Side-chain swaps in a minibinder against a Corynebacterium alanine acetyltransferase

The starting design is a 75-residue, mostly helical minibinder whose N-terminal strand lies between two strands of its target, an alanine acetyltransferase from Corynebacterium. All structures are predicted, and each effect comes from comparing computed interfaces, with nothing measured.

Target sequence: MAHVPALSNESIRLRPLLLSDAHDLTATCVDPLTQKYTTVPAGYALANAKEFITTEHDNLRWVITTRTSDRFCGQIELRPLVGEHNAMDVGYMTDPWSRGKGLMTSALLLAVDYAFSLGVRRIELRTDPHNKASQRVAEKAGFLCQGLHDD

Starting design: MEQRFEALDPDIVGDLIDDLAEAPDLEERRRRYRRFAREHPEKARELGEAYVEALLSMSIEEFRRFRRFNAARSR

Co-folded model of the target and the binder:
Amino acid sequence: MAHVPALSNESIRLRPLLLSDAHDLTATCVDPLTQKYTTVPAGYALANAKEFITTEHDNLRWVITTRTSDRFCGQIELRPLVGEHNAMDVGYMTDPWSRGKGLMTSALLLAVDYAFSLGVRRIELRTDPHNKASQRVAEKAGFLCQGLHDD
Amino acid sequence: MEQRFEALDPDIVGDLIDDLAEAPDLEERRRRYRRFAREHPEKARELGEAYVEALLSMSIEEFRRFRRFNAARSR
Repeated sequence: MAHVPALSNESIRLRPLLLSDAHDLTATCVDPLTQKYTTVPAGYALANAKEFITTEHDNLRWVITTRTSDRFCGQIELRPLVGEHNAMDVGYMTDPWSRGKGLMTSALLLAVDYAFSLGVRRIELRTDPHNKASQRVAEKAGFLCQGLHDD
Repeated sequence: MEQRFEALDPDIVGDLIDDLAEAPDLEERRRRYRRFAREHPEKARELGEAYVEALLSMSIEEFRRFRRFNAARSR
């Protein structure tokens, strides 16, 4: 399992994923907005979350919590881009009860800054064009819109 | 179809971040940003308004953590 440091600011903490997060991760992944706007598979179950948490990977992964509790508020991950040196893409999801609280903007700022400190040169983020909340989060975190992109 | 975004290159913003990090309080940080925007309007336009508001809303402690990671790139 790839190891990341804990990161924090005044309001939030990013920490490594633990098996104890599996139920909350599952609840986030089955949420209709998560299903609508991400590639999380339909029929996501606890076993999928446990596999995600325990499978070896090269990604930078964190759970988002508040400073004052260890409660799961979301998950953020940076993944190497295939075929491009020192480039990553970022994906994230917010637990439904945590939405609209500014936590993901803070999480993006911390995670992106950390990745740049490791020598990453470029970080991209892709969202559904109808997901205005995620677009606003990206803009607040210093991401610049590059336009619509067809697959 | 996807909306694609790219993070600002820390080398582009490093001098600004260093200047803002030296501000002793939030009021001075905002004043320093306004000076930067007046003196470098083309660079200020490259920064998104949402990003600028996020930088100017960080507490002193949050900004110190942010500065720590960016200091190696500000040369």

Below, every residue numbered above 100 is the target's, and all others are the binder's. Binder residues 2 to 8 form backbone hydrogen bonds with I123, L125 and T127 on one side and with the stretch from G142 to H149 on the other. F5 sits in a pocket that includes L125, A138, F143 and C145, E6 forms a salt bridge with R122, and A7 and P10 rest against F116. Each candidate is made from, and compared with, the best design so far, called the parent.

The first candidate, Q3F, is predicted to impair binding. Q3 lies against C145, G147 and L148 and hydrogen-bonds to the backbone of G147. A phenyl ring is bulkier and cannot make that bond, which may matter, but the candidate has no reliable pose in which to check this.

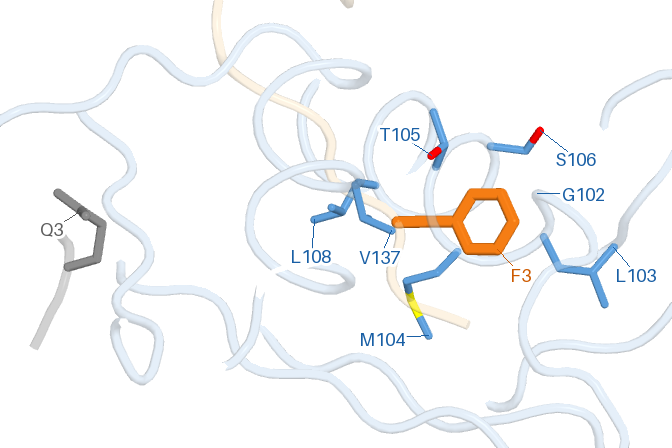
Q3F overlaid on the parent's pose, with the old side chain in gray, the new one in orange and target residues, including L103, M104 and V137, in blue. Throughout, dashed lines are the polar contacts of just the one model drawn; the text follows the consensus of the predictions, so the two can differ.

F5E is predicted to destabilize the complex severely, and the binder can no longer be placed with confidence. The likely reason is that the largely nonpolar pocket around L125, A138 and F143 loses its aromatic ring and is offered a charge that is costly to bury.

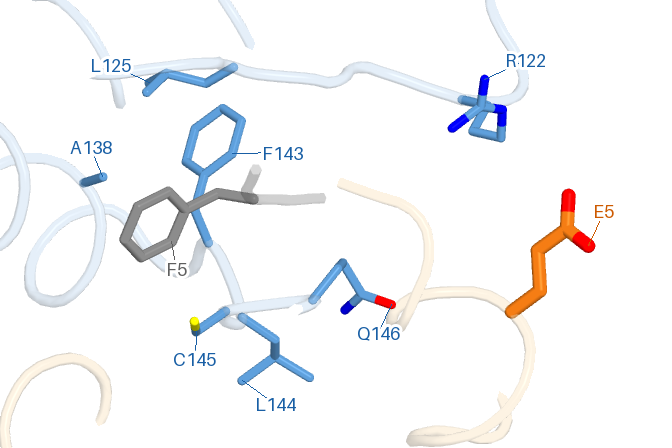
F5E overlaid on the parent's pose, with target residues L125, A138, F143 and C145.

F5W+G48L+F66K is predicted to impair binding. In the parent, F5 occupies the pocket, G48 only grazes L144 and F66 has no consistent partner. Tryptophan may be too large at position 5, but with an uncertain pose and simultaneous swaps the cause stays open.

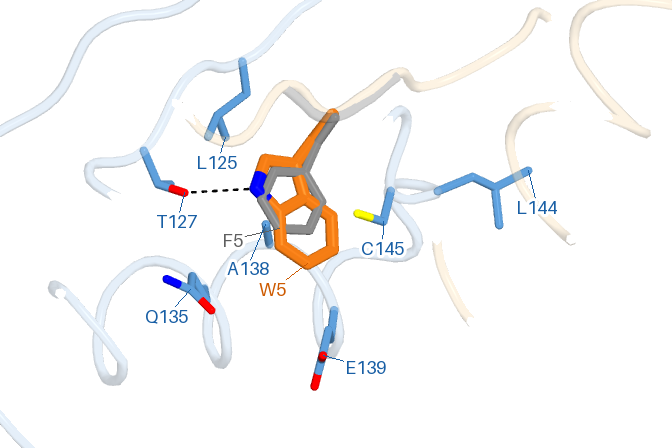
F5W with target residues L125, T127, Q135 and A138.

R4V+L8E+G48E is predicted to destabilize the complex. It replaces the arginine lying against R126 and Q146, and puts acids at positions that adjoin G142 and L144 in the parent. Charge may be unwelcome there, although no dependable pose emerges to support this.

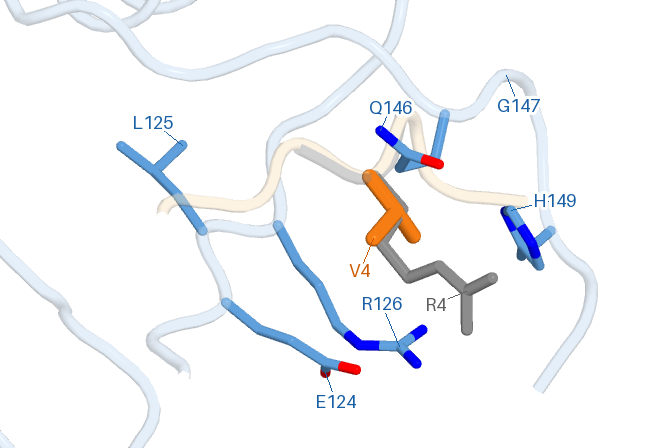
R4V with target residues E124, R126, Q146 and H149.

F69K is predicted to improve binding, and this candidate becomes the parent. F69, in the binder's last helix, has no lasting contact with the target, whereas K69 lies against E139 and K140. A long, flexible, polar side chain plausibly suits this charged helix surface better than a ring. Along the strand, Q3 now meets Q135 and R4 gains a salt bridge with E124.

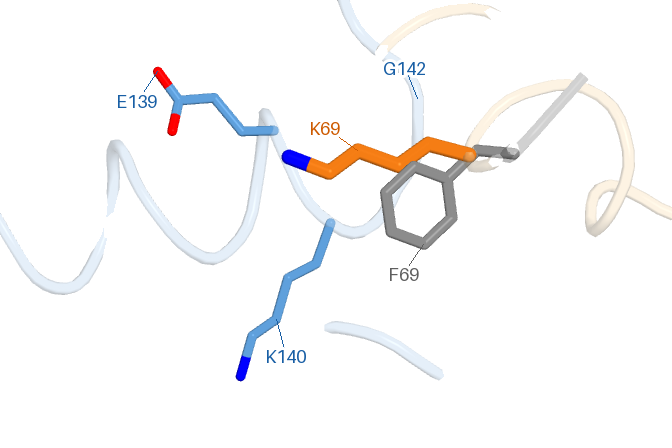
F69K, with the earlier binder overlaid on the new pose, beside target residues E139, K140 and G142.

For M1N+E6F+R73Q, the prediction is impaired binding. N1 loses the contact with L148. F6 keeps the backbone bond to L144 but cannot form the salt bridge with R122, and Q73 gives up the contact with D113 and the bond to the G142 backbone that R73 makes. Any of these losses could contribute.

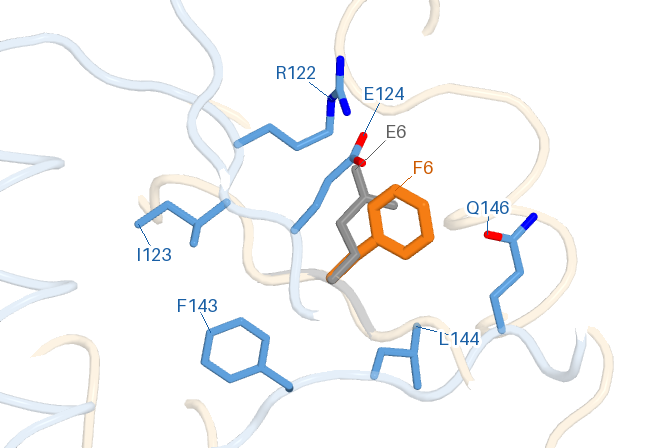
E6F with target residues R122, E124 and Q146.

N70D is predicted to destabilize the complex. N70 hydrogen-bonds to the backbone of G142, while D70 finds no regular partner, and R73 also slips off L109. The two side chains are nearly the same size, so the loss probably reflects the amide's ability to donate a hydrogen bond, which a carboxylate lacks.

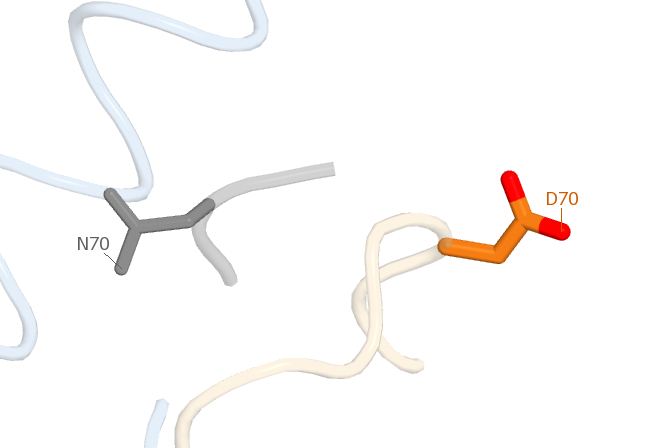
N70D, with the earlier binder overlaid on the new pose and no target residue near enough to draw.

The candidate R4H+D9L+Y51H is predicted to impair binding. H4 loses the salt bridge with E124, while L9 keeps the contacts of D9. H51 leaves L144 and Q146 for D113 and S117 as the binder shifts. New contacts, including a salt bridge from D18 to R121, apparently fail to make up for those that are lost, such as P10 on F116 and A54 on L144.

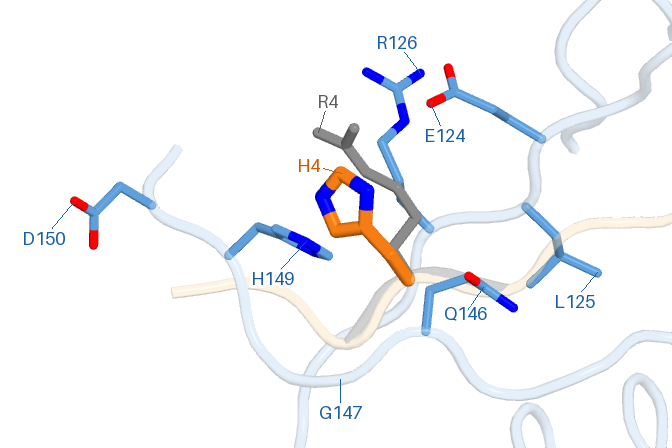
R4H with target residues E124, R126 and H149.

With R4V+I12P+Y51F, the complex is predicted to be strongly destabilized, and its arrangement is uncertain. The swaps remove the charge that pairs with E124, the isoleucine touching R121 and the hydroxyl of the tyrosine on L144. Proline may also distort the binder's first helix, but its effect is not isolated.

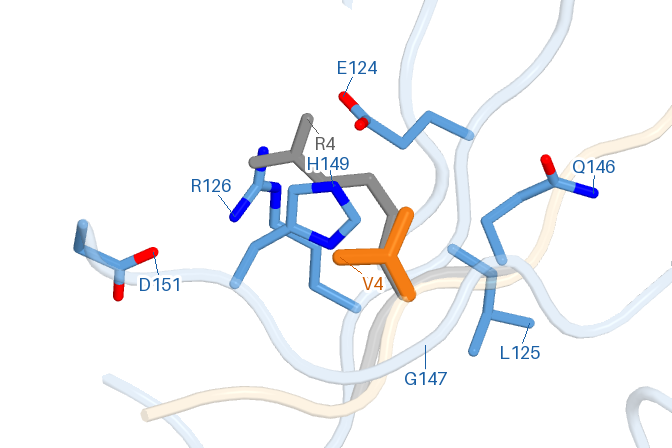
R4V with target residues E124, R126, Q146 and H149.

E46L is predicted to impair binding. E46 forms a salt bridge with R121, which L46 hardly reaches. The simplest reading is that a charge pair is lost with too little packing gained in return.

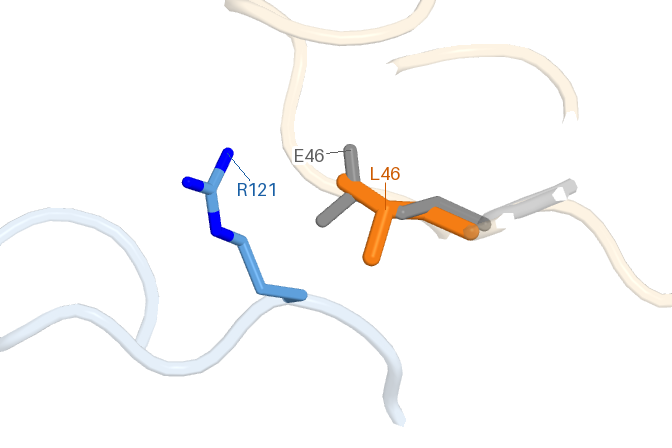
E46L with target residue R121.

A7L is predicted to stabilize the complex greatly and is carried forward. In the parent, the small alanine packs only against F143. Leucine keeps the backbone bond to I123 and extends to V112, F116 and G142 as well. It appears to fill a hydrophobic hollow between the target's helix and sheet, burying more surface without disturbing the strand pairing.

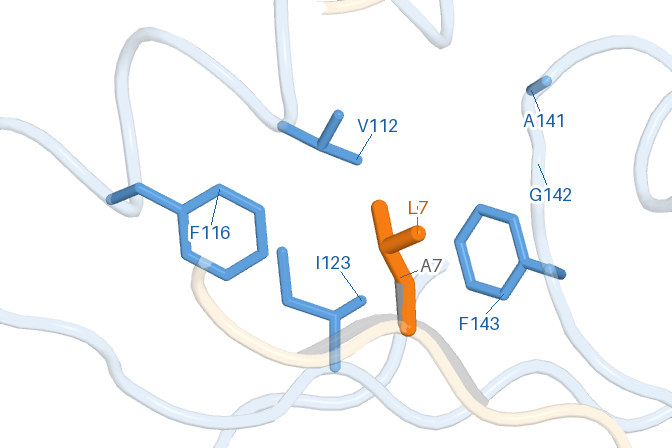
A7L with target residues V112, F116, I123 and F143.

R4V+E6V is predicted to improve binding, and both swaps are kept. The salt bridges with E124 and R122 disappear, but V4 still lies on R126 and H149, V6 still lies on R122 and Q146, and their backbone bonds persist. Valine favors strand geometry, and removing R4 takes a positive charge away from R122, so either effect may help. A50 and Y51 also gain contacts with Q146. Neither swap can be credited alone.

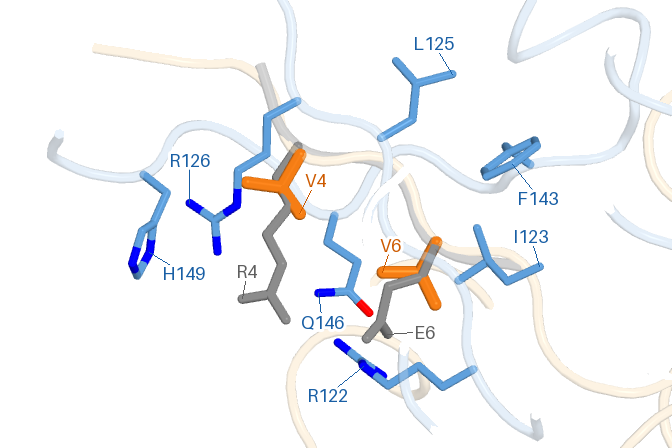
R4V+E6V with target residues R122, R126, Q146 and H149.

Q3M leaves predicted binding essentially unchanged, and the parent stays. M3 preserves the backbone bond to T127 and the packing against P129 and L148, losing only the hydrogen bond to Q135. That bond therefore seems to add little.

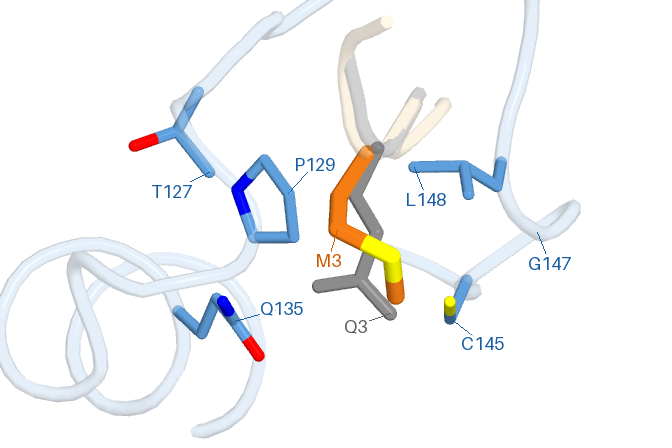
Q3M with target residues T127, P129, Q135 and L148.

M1G+E46F+K69N is predicted to stabilize the complex and gives the next parent. G1 gives up the packing on L148 and D150 and only brushes the target. F46 trades the salt bridge with R121 for packing against it, and N69 touches E139 and K140 while hydrogen-bonding to the E139 backbone. An aromatic face can lie favorably against arginine, which might explain why phenylalanine packs where leucine hardly does, but each swap's share of the gain is unknown.

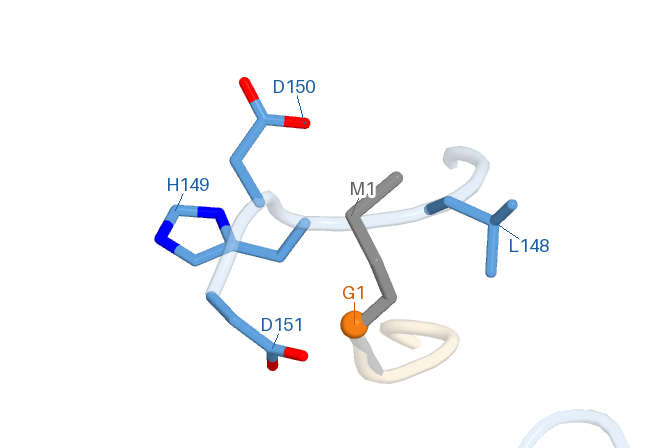
M1G with target residues L148, H149 and D150.

E2N+V4R+L8Q is predicted to impair binding. N2 loses the salt bridge with R126, although it gains a hydrogen bond to D151. R4 recovers the pairing with E124 but sits close to both R122 and R126, and Q8 touches R122 as L8 does. Removing an acid and adding a base beside these arginines is a plausible cause.

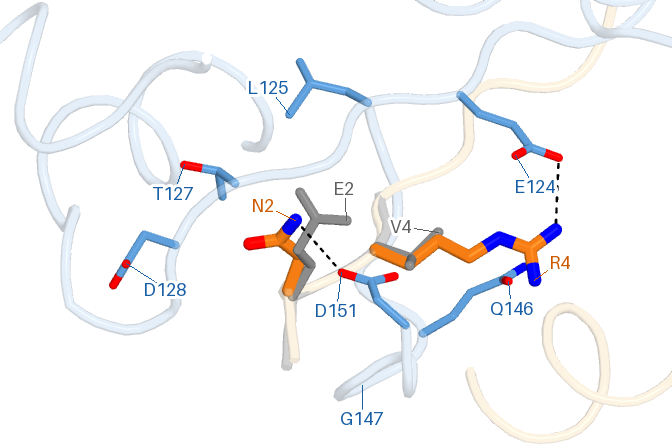
E2N+V4R with target residues E124, T127, Q146 and D151.

Q3V+L7M has no appreciable effect on predicted stability and is not kept. M7 reaches the same residues as L7, suggesting that the hollow accepts another sizeable nonpolar side chain. V3 retains the backbone bond and P129 but loses L148 and Q135. Opposing effects of the two swaps cannot be excluded.

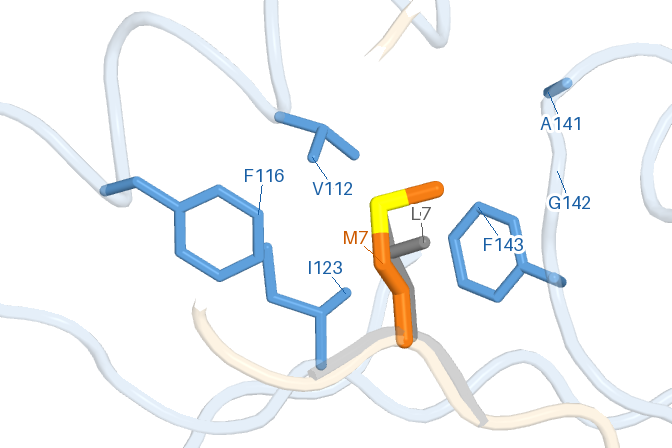
L7M with target residues V112, F116 and F143.

V6W is predicted to impair binding sharply. V6 lies against R122 and Q146, but W6 moves into the pocket that F5 occupies in the parent and takes over its backbone bond to L125. The strand slips by one residue, so that Q3 replaces E2 opposite H149 and E2 approaches the like-charged D150. A second large aromatic residue seems to compete for the pocket at the expense of the other pairings.

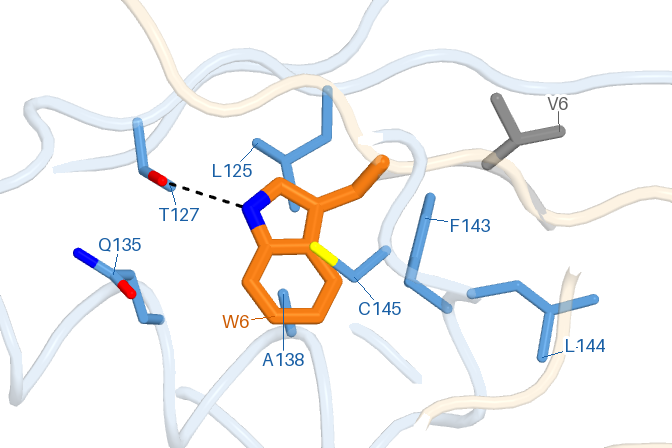
V6W with target residues L125, T127, A138 and F143.

P10M+Y51V is predicted to destabilize the complex. M10 does not maintain the proline's contact with F116, and V51 touches L144 and Q146 but no longer makes the hydrogen bond to Q146. Because that bond comes from the binder's backbone, its loss suggests a small displacement of the helix. Either swap may be responsible.

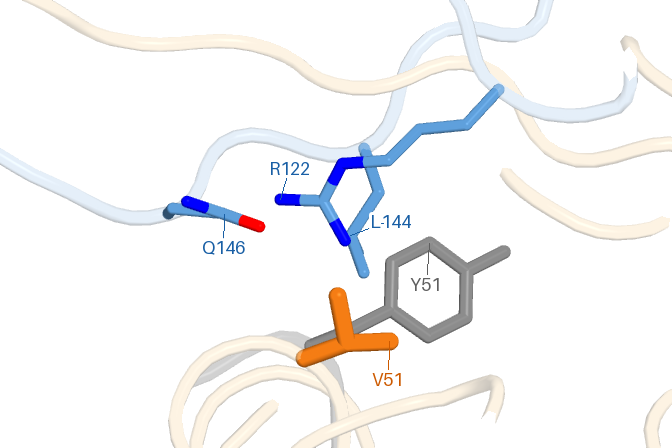
Y51V with target residues R122, L144 and Q146.

V4M is predicted to be neutral for binding, so the parent is retained. M4 keeps the valine's contacts and adds one with E124, to no evident benefit. This position seems to tolerate uncharged side chains of different shapes.

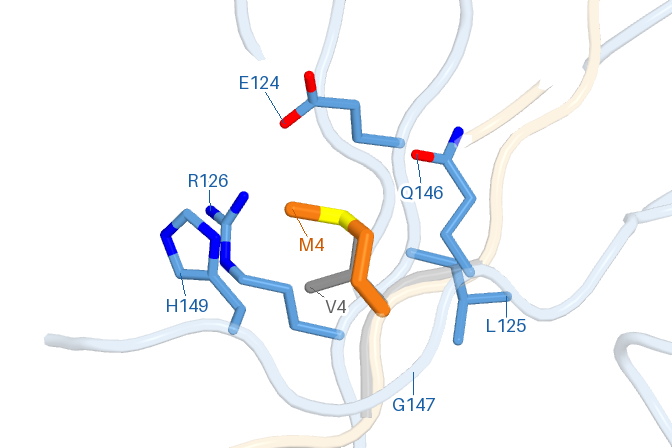
V4M with target residues E124, R126 and H149.

The best design overall is M1G+R4V+E6V+A7L+E46F+F69N. It has a confidently modelled interface and is predicted to bind far better than the starting design.

Final design: GEQVFVLLDPDIVGDLIDDLAEAPDLEERRRRYRRFAREHPEKARFLGEAYVEALLSMSIEEFRRFRRNNAARSR

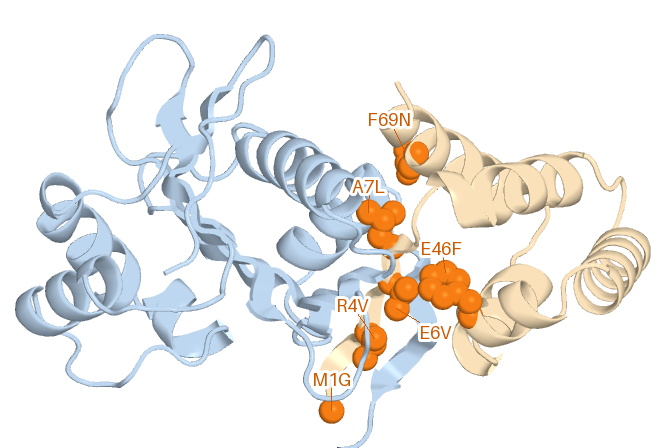
The whole final complex, with the target in pale blue, the binder in pale orange and the side chains that differ from the start as orange spheres.

The predictions favor a binder whose residues 2 to 7 pair with the target's sheet in a fixed register, held by two hydrophobic anchors. Position 5 suits phenylalanine, in the pocket of L125, A138, F143 and C145. Position 7 suits leucine, or probably methionine, against V112, F116 and F143. Positions 4 and 6 do well as a pair of valines, with methionine also accepted at 4. Position 3 tolerates glutamine or methionine, and an acid at position 2 complements R126.

Around this strand, the favored helices offer a hydrogen-bond donor at position 70 for the G142 backbone, a polar residue at 69 beside E139 and K140, and an acidic or possibly aromatic residue at 46 against R121. They also retain P10, Y51 and R73, although these are changed only in combination with other swaps. The predictions argue against an acid in the position 5 pocket or at 70, bulky aromatics at 3 or 6, and leucine at 46. Less certainly, they disfavor added positive charge near R122 and R126, and proline at position 12.